Side chains at the interface of a minibinder and a tetratricopeptide repeat protein

The surface covered by the binder lay near the N-terminus of a tetratricopeptide repeat protein from Streptomyces, of which the sequence here may be a single domain. It was a mostly helical patch, where small side chains such as alanine, valine, threonine and cysteine sat beside a tryptophan and an arginine. All structures and outcomes here were computed rather than measured, so each verdict on binding is a prediction from a model of the interface.

Target sequence: MKDSVNAATGRAWLACDQPARAVPFLRSRVEATAPAYPRDHLYAVLDLADTVHQCGDGDQARELLDQAEGLIGTVNSQRMVHRFDALSSAVAAA

Starting minibinder, 87 residues: MDAEELKRRFREAIETGDPGLSPEELELLLVDLSLLAGPEVVIDLVLEYLESSDPEIKRRAKSAFERFVAYLEANPELFREPVRRAQ

A model of the two together, with the target as the first chain:
Amino acid sequence: MKDSVNAATGRAWLACDQPARAVPFLRSRVEATAPAYPRDHLYAVLDLADTVHQCGDGDQARELLDQAEGLIGTVNSQRMVHRFDALSSAVAAA
Amino acid sequence: MDAEELKRRFREAIETGDPGLSPEELELLLVDLSLLAGPEVVIDLVLEYLESSDPEIKRRAKSAFERFVAYLEANPELFREPVRRAQ
């Protein structure tokens, strides 16, 4: 799938400690997963939010977390809820 | 050369640092592997080494990854689907 290339490339840039370079690939992943795949879409939104937060863009991170909040009820996963809560706290403290 | 042999050669070069392969030759291995097995297979293989705790392995993997991504961005049509050469 085309989305898998974007996800892997984004993860590889993050492993290189270059989150700004990951952003376009992770944004493409967000665009590719909505609305047909709500679990995949939530993962993509949280990955992008975390990444733009690492880049220092707190406004965009909060906007993405608002989107994730609307999605969290569509996945039955405590791990995703915990991830969402942790990232929301980190972004608020910045 | 098949996908498994290309992976083996890439792993040896990255893990040992002593294959006689230039960064350009490593890139070509990844390009060939991408044409045979798809670009996500290549990126997942390289990512395995980007996550290494060994700084020399990580450095070599980062160099190979940067070159492969530049090639992919310059040639997106070649990597959207394995076309695959009719031969």

The starting design met the target with its third and fourth helices. On helix 3, P39 and E40 lay against target V5, I43 against A8 and T9, L47 against R11 and A12, and L50 against A12 and C16, while D44 formed a salt bridge with target R11. On helix 4, K62 touched target C16, F65 covered A12, W13 and C16, and E66 and V69 rested on W13. A script chose the mutations, all in the binder, and each candidate was built from and compared with the best design so far, the incumbent.

The first candidate, E40A, gave a predicted loss. The glutamate on helix 3 had leaned on target V5, and with alanine there the binder could not be placed reliably. A charged side chain can make nonpolar contact through its methylene groups, and a methyl group may have been too short to stand in for them.

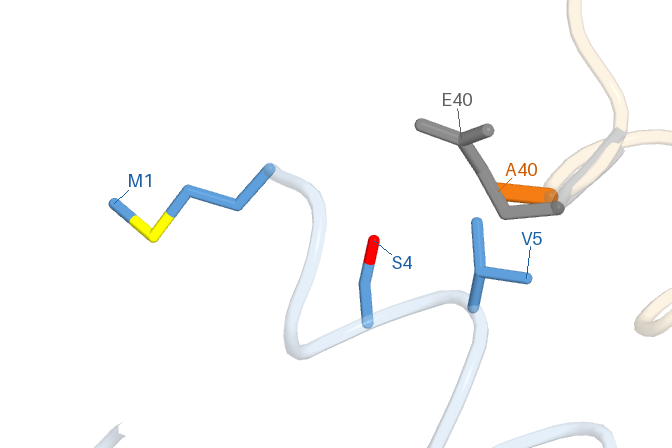
E40A is shown near target M1, S4 and V5, with the variant laid onto the earlier pose; in close-ups the old side chain is gray, the new one orange and target residues blue. Throughout, dashed lines are the polar contacts of just the one model drawn; the discussion ignores those that don't recur across predictions.

E40M+F65Y+L72F also came out as a predicted loss. It changed the neighbor of target V5, added a hydroxyl to the ring covering target A12, W13 and C16, and enlarged a helix 4 residue that had no consistent contact. The binding mode became uncertain, and no single mutation could be blamed.

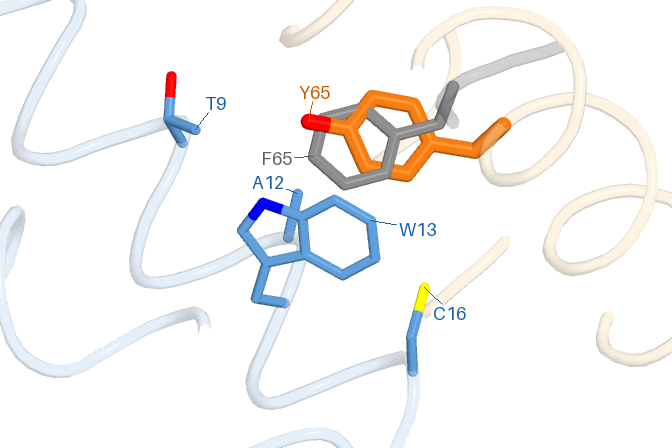
F65Y is shown with target T9, A12, W13 and C16.

With E73V, the prediction was a loss. E73, on helix 4, had only grazed target F25, yet the valine variant had no dependable placement. So faint a contact did not explain the result, although valine's low preference for helices could have contributed.

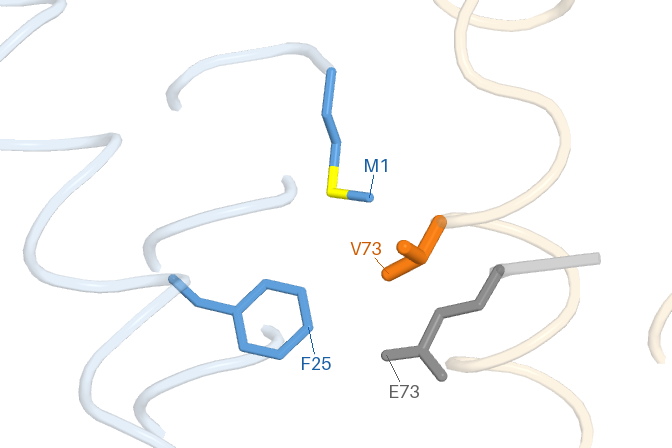
E73V is shown with target M1 and F25.

K62A led to a predicted loss. The lysine had reached from helix 4 to target C16, and the alanine variant did not settle into a clear position. Shortening the side chain may have uncovered that end of the patch with nothing to compensate.

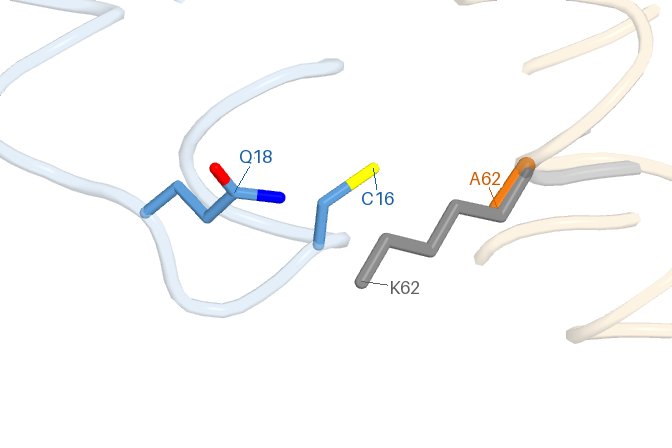
K62A is shown near target C16 and Q18, with the variant laid onto the earlier pose.

For E51R, a loss was predicted. E51, on helix 3, had just brushed target A15, and after the charge reversal the complex could not be modeled with confidence. Repulsion from target R11, one turn from A15, was a possible cause, but the contacts did not establish it.

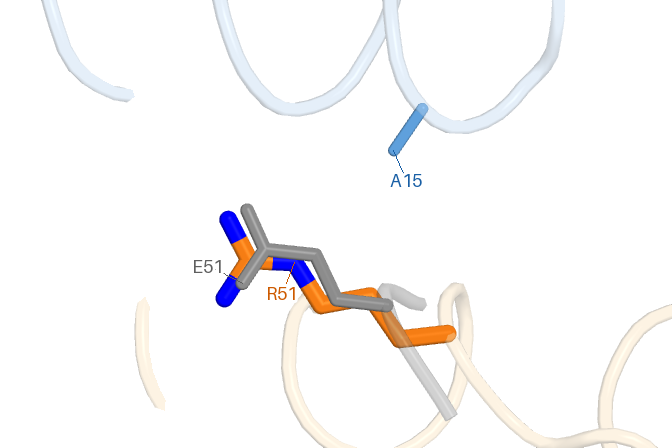
E51R is shown with target A15.

F65Y on its own produced a predicted loss. The phenylalanine had lain across target A12, W13 and C16, and the tyrosine variant lacked a trustworthy placement. Since the only difference was a hydroxyl at the ring's tip, that group may have met a crowded or nonpolar spot with no hydrogen-bond partner.

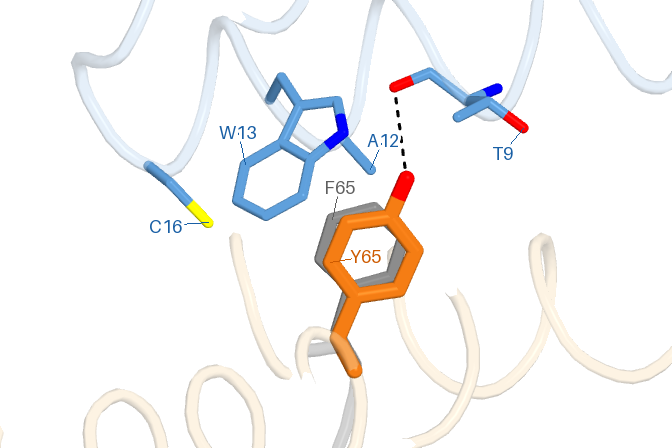
F65Y is shown against target T9, A12, W13 and C16.

I43K+D44T+L47M brought a large predicted loss. These helix 3 positions had covered target A8, T9, R11 and A12, and no clear binding mode survived. The candidate put a charge where isoleucine had met small side chains, removed the acid paired with target R11, and exchanged a branched leucine for a flexible methionine. Any of these could have mattered.

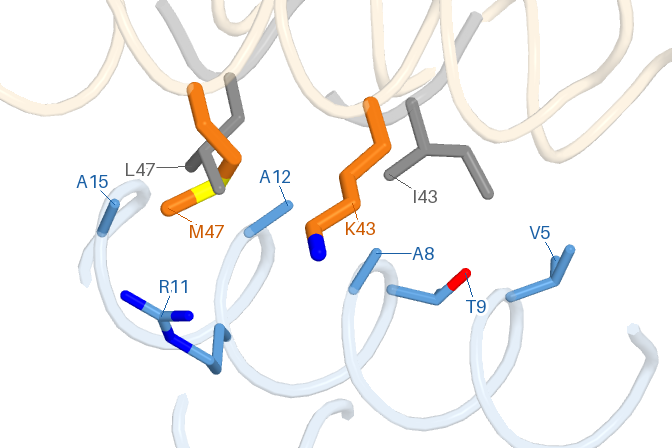
L47M and I43K are shown with target V5, A8, T9, R11, A12 and A15.

The outcome of I43S+K58V+K62F was a predicted loss. Serine offered much less nonpolar surface to target A8 and T9, while on helix 4 the lysine skimming target A15 and the one touching C16 both became hydrophobic. The binder's position was left in doubt, and the effects could not be separated.

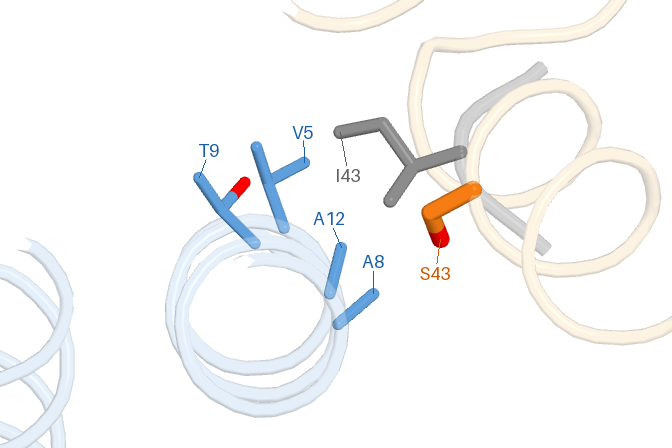
I43S is shown near target V5, A8, T9 and A12, with the variant laid onto the earlier pose.

I43F alone caused a large predicted loss. Phenylalanine kept the position hydrophobic, but the fit against target A8 and T9 gave way to an unreliable model. Small target residues let a partner helix come close, which leaves little room for a ring. Together with the lysine and serine candidates, this suggested that position 43 needed both a nonpolar side chain and a particular size.

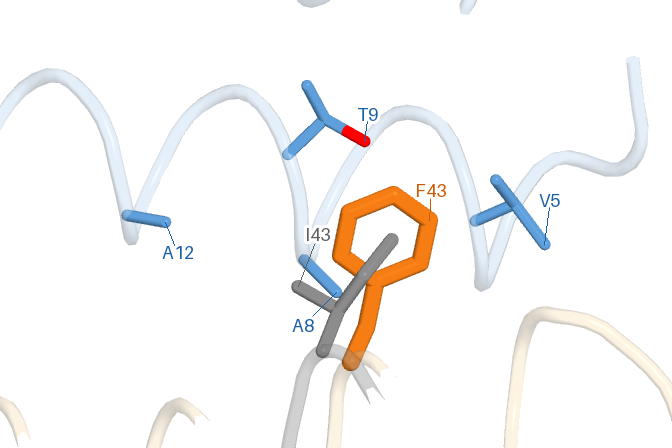
I43F is shown with target V5, A8, T9 and A12.

L50Y+K58F+K62G left predicted binding about unchanged. The binder, however, sat in a different way. Position 50 moved from target A12 and C16 to V5, position 58 moved from the edge of A15 to K2, and G62 had no regular partner. The tie therefore said little about how these residues would suit the original arrangement, and the starting design remained the incumbent.

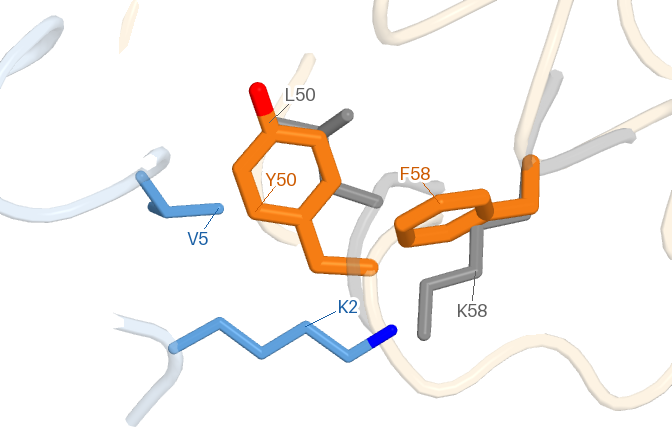
L50Y and K58F are shown near target K2 and V5, with the old binder laid onto the new pose.

R84W gave a predicted gain. The arginine, in the binder's C-terminal loop, had made no lasting contact, whereas the tryptophan lay against target T9 and F25 and hydrogen-bonded to T9. An indole offers a broad nonpolar face and an NH donor, a plausible match for a phenyl ring next to a threonine. The binder also moved somewhat: E51 replaced D44 as the salt-bridge partner of target R11, and E73 paired with target R21. This candidate became the incumbent.

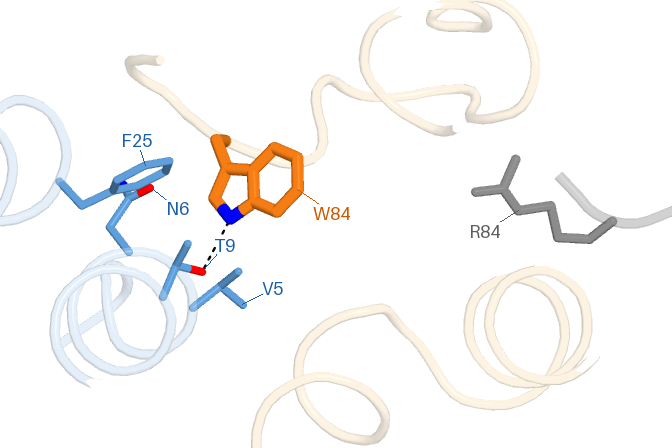
R84W is shown near target V5, N6, T9 and F25, with the old binder laid onto the new pose.

E51R+F65L+Q87N registered a predicted loss and was set aside. R51 gave up the salt bridge with target R11, L65 still touched target A12 and W13, and the terminal N87 lost a faint contact with target F25. As the binder shifted, P39 and E40 gained contacts with target K2, S4 and V5, but L47 left R11 and A12, and E66 lost a hydrogen bond to target Q18. The new peripheral contacts apparently did not make up for those lost.

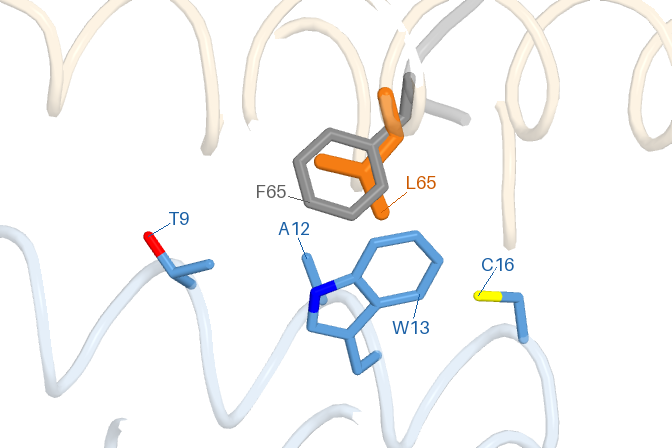
F65L is shown with target T9, A12, W13 and C16.

V69F earned a predicted gain. From helix 4, valine had reached only target W13, while phenylalanine spanned T9, W13 and F25. The larger ring probably filled space between the target's aromatic side chains, and the improvement came even though W84 no longer rested on T9. The incumbent now carried V69F+R84W.

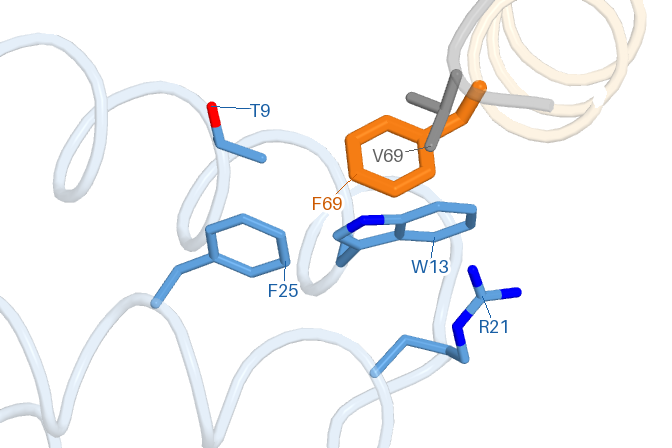
V69F is shown with target T9, W13, R21 and F25.

F65W made no appreciable difference to predicted binding. Tryptophan kept the phenylalanine's contacts with target A12, W13 and C16 and extended to T9. The site evidently had room for an indole, but the wider contact brought no clear benefit, and the incumbent kept F65.

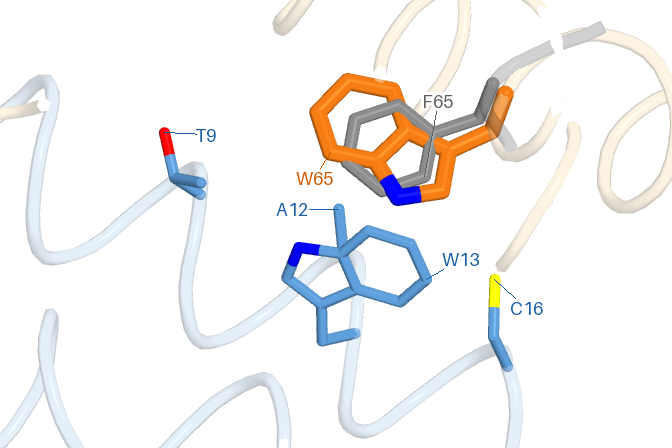
F65W is shown with target T9, A12, W13 and C16.

A large predicted loss followed K62L. Lysine had been touching target C16, and with leucine the binder had no well-defined position. Although leucine might seem a natural neighbor for cysteine, this site bordered the polar target Q18 and may have suited a longer side chain with a polar end. The old contact alone did not explain the size of the loss.

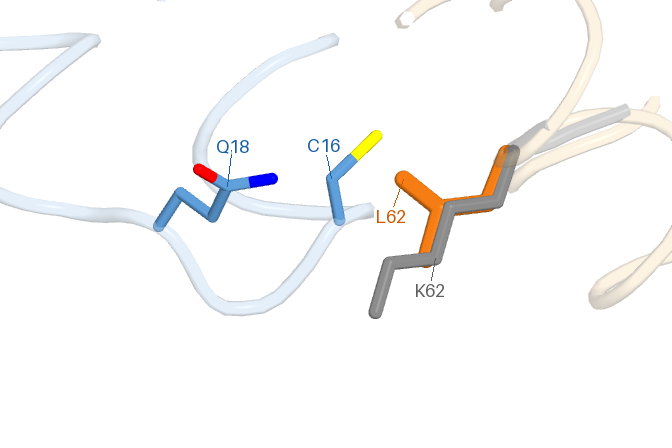
K62L is shown near target C16 and Q18, with the variant laid onto the earlier pose.

L47I+L50F+F69D resulted in a large predicted loss. L47 had touched target A8, R11 and A12, L50 had touched A12 and C16, and F69 had spanned T9, W13 and F25. No convincing complex remained. Putting a carboxylate among aromatic rings was the likeliest cause, since burying a charge is costly, but the other mutations could have contributed.

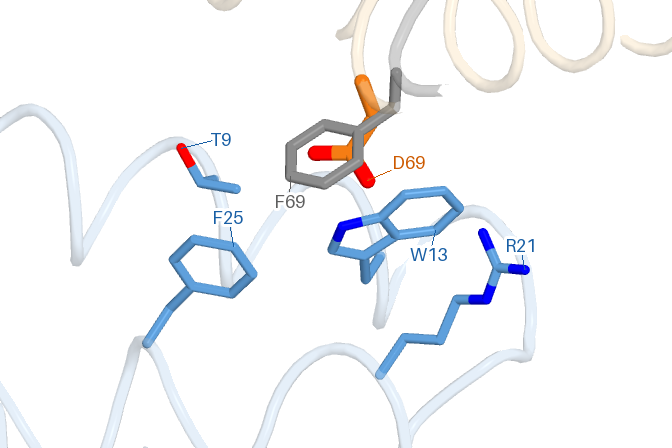
F69D is shown with target T9, W13, R21 and F25.

P19S+K62Y+F65W yielded a predicted gain. Y62 retained the contact with target C16 and added a hydrogen bond to Q18, W65 covered target T9, A12 and W13, and loop position 19 stayed off the interface. The binder adjusted its position, bringing P39 against target V5 and letting loop residue F79 touch V5 and make a backbone hydrogen bond to N6. Meanwhile L47 left target A12, E66 left W13, and E51 lost its salt bridge with R11. Since F65W alone had been neutral, tyrosine's combination of ring and hydroxyl was an appealing explanation, though it was never tested by itself. All three mutations entered the incumbent.

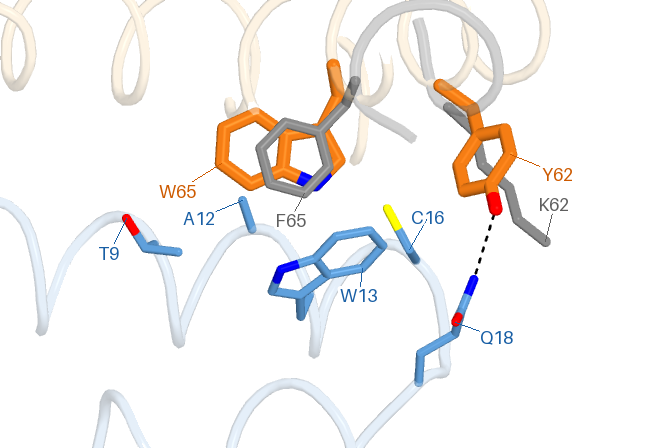
F65W and K62Y are shown with target T9, A12, W13, C16 and Q18.

With F69Q came a large predicted loss. The ring lying against target T9, W13 and F25 was replaced by a flexible amide, and the binder could no longer be placed with confidence. This single, uncharged substitution supported the inference from V69F that the site favored a large nonpolar surface.

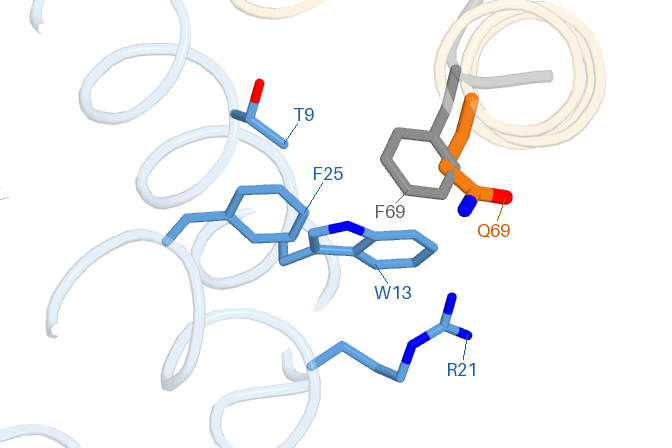
F69Q is shown with target T9, W13, R21 and F25.

L47I delivered a predicted gain and was kept. Leucine had by then been touching only target R11, while isoleucine touched both R11 and A12, and E40 lost its contact with target V5. The two residues are isomers, so branching nearer the backbone probably fitted the close approach to A12 better. L47I had earlier been part of a large predicted loss, which showed how little a combined result can say about one of its members.

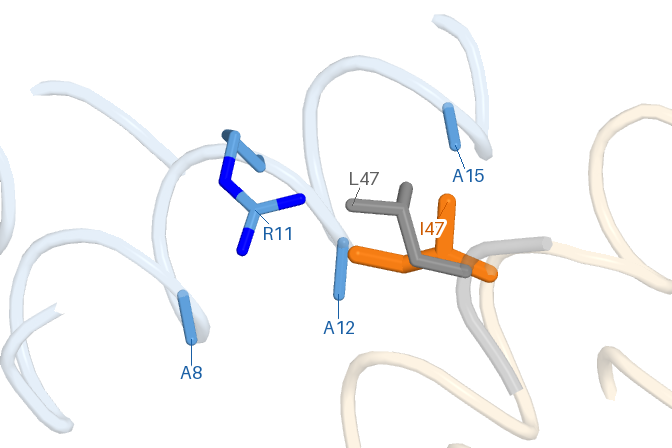
L47I is shown with target A8, R11, A12 and A15.

That candidate was the best design overall. It carried P19S+L47I+K62Y+F65W+V69F+R84W, had a confidently modeled interface, and represented a large predicted gain over the start.

Final minibinder: MDAEELKRRFREAIETGDSGLSPEELELLLVDLSLLAGPEVVIDLVIEYLESSDPEIKRRAYSAWERFFAYLEANPELFREPVWRAQ

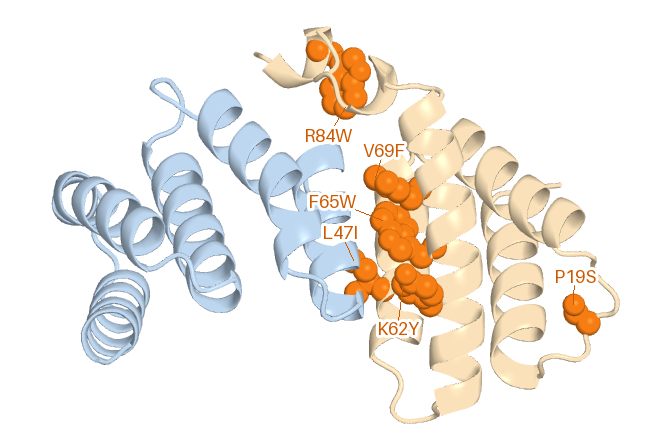
The whole final complex is shown with the target in pale blue, the binder in pale orange and the side chains that differ from the start as orange spheres.

On helix 3, the predictions favored medium-sized aliphatic side chains against the target's small residues: I43 on A8 and T9, I47 on R11 and A12, and L50 on A12, A15 and C16. P39 covered target V5, and acids met the basic residues at the margins, with E40 paired to target K2 and D44 again paired to R11.

On helix 4, they favored aromatic side chains. F69, spanning target T9, W13 and F25, had the clearest support. Position 65 accepted phenylalanine or tryptophan over target A12 and W13, and Y62 supplied a ring for C16 and a hydrogen bond for Q18. In the C-terminal loop, F79 covered target V5, N6, T9 and F25. W84 had brought a predicted gain when introduced but was not among the final design's main contacts.

The predictions argued against a ring at position 43, a polar side chain at 69, tyrosine at 65, alanine or leucine at 62, and, at least in the starting design, E40A, E51R and E73V. Polar residues at 43 also accompanied predicted losses, though only in combinations. Overall, the models favored compact nonpolar side chains where the target was small, rings where it was aromatic, and matching polar groups around the rim.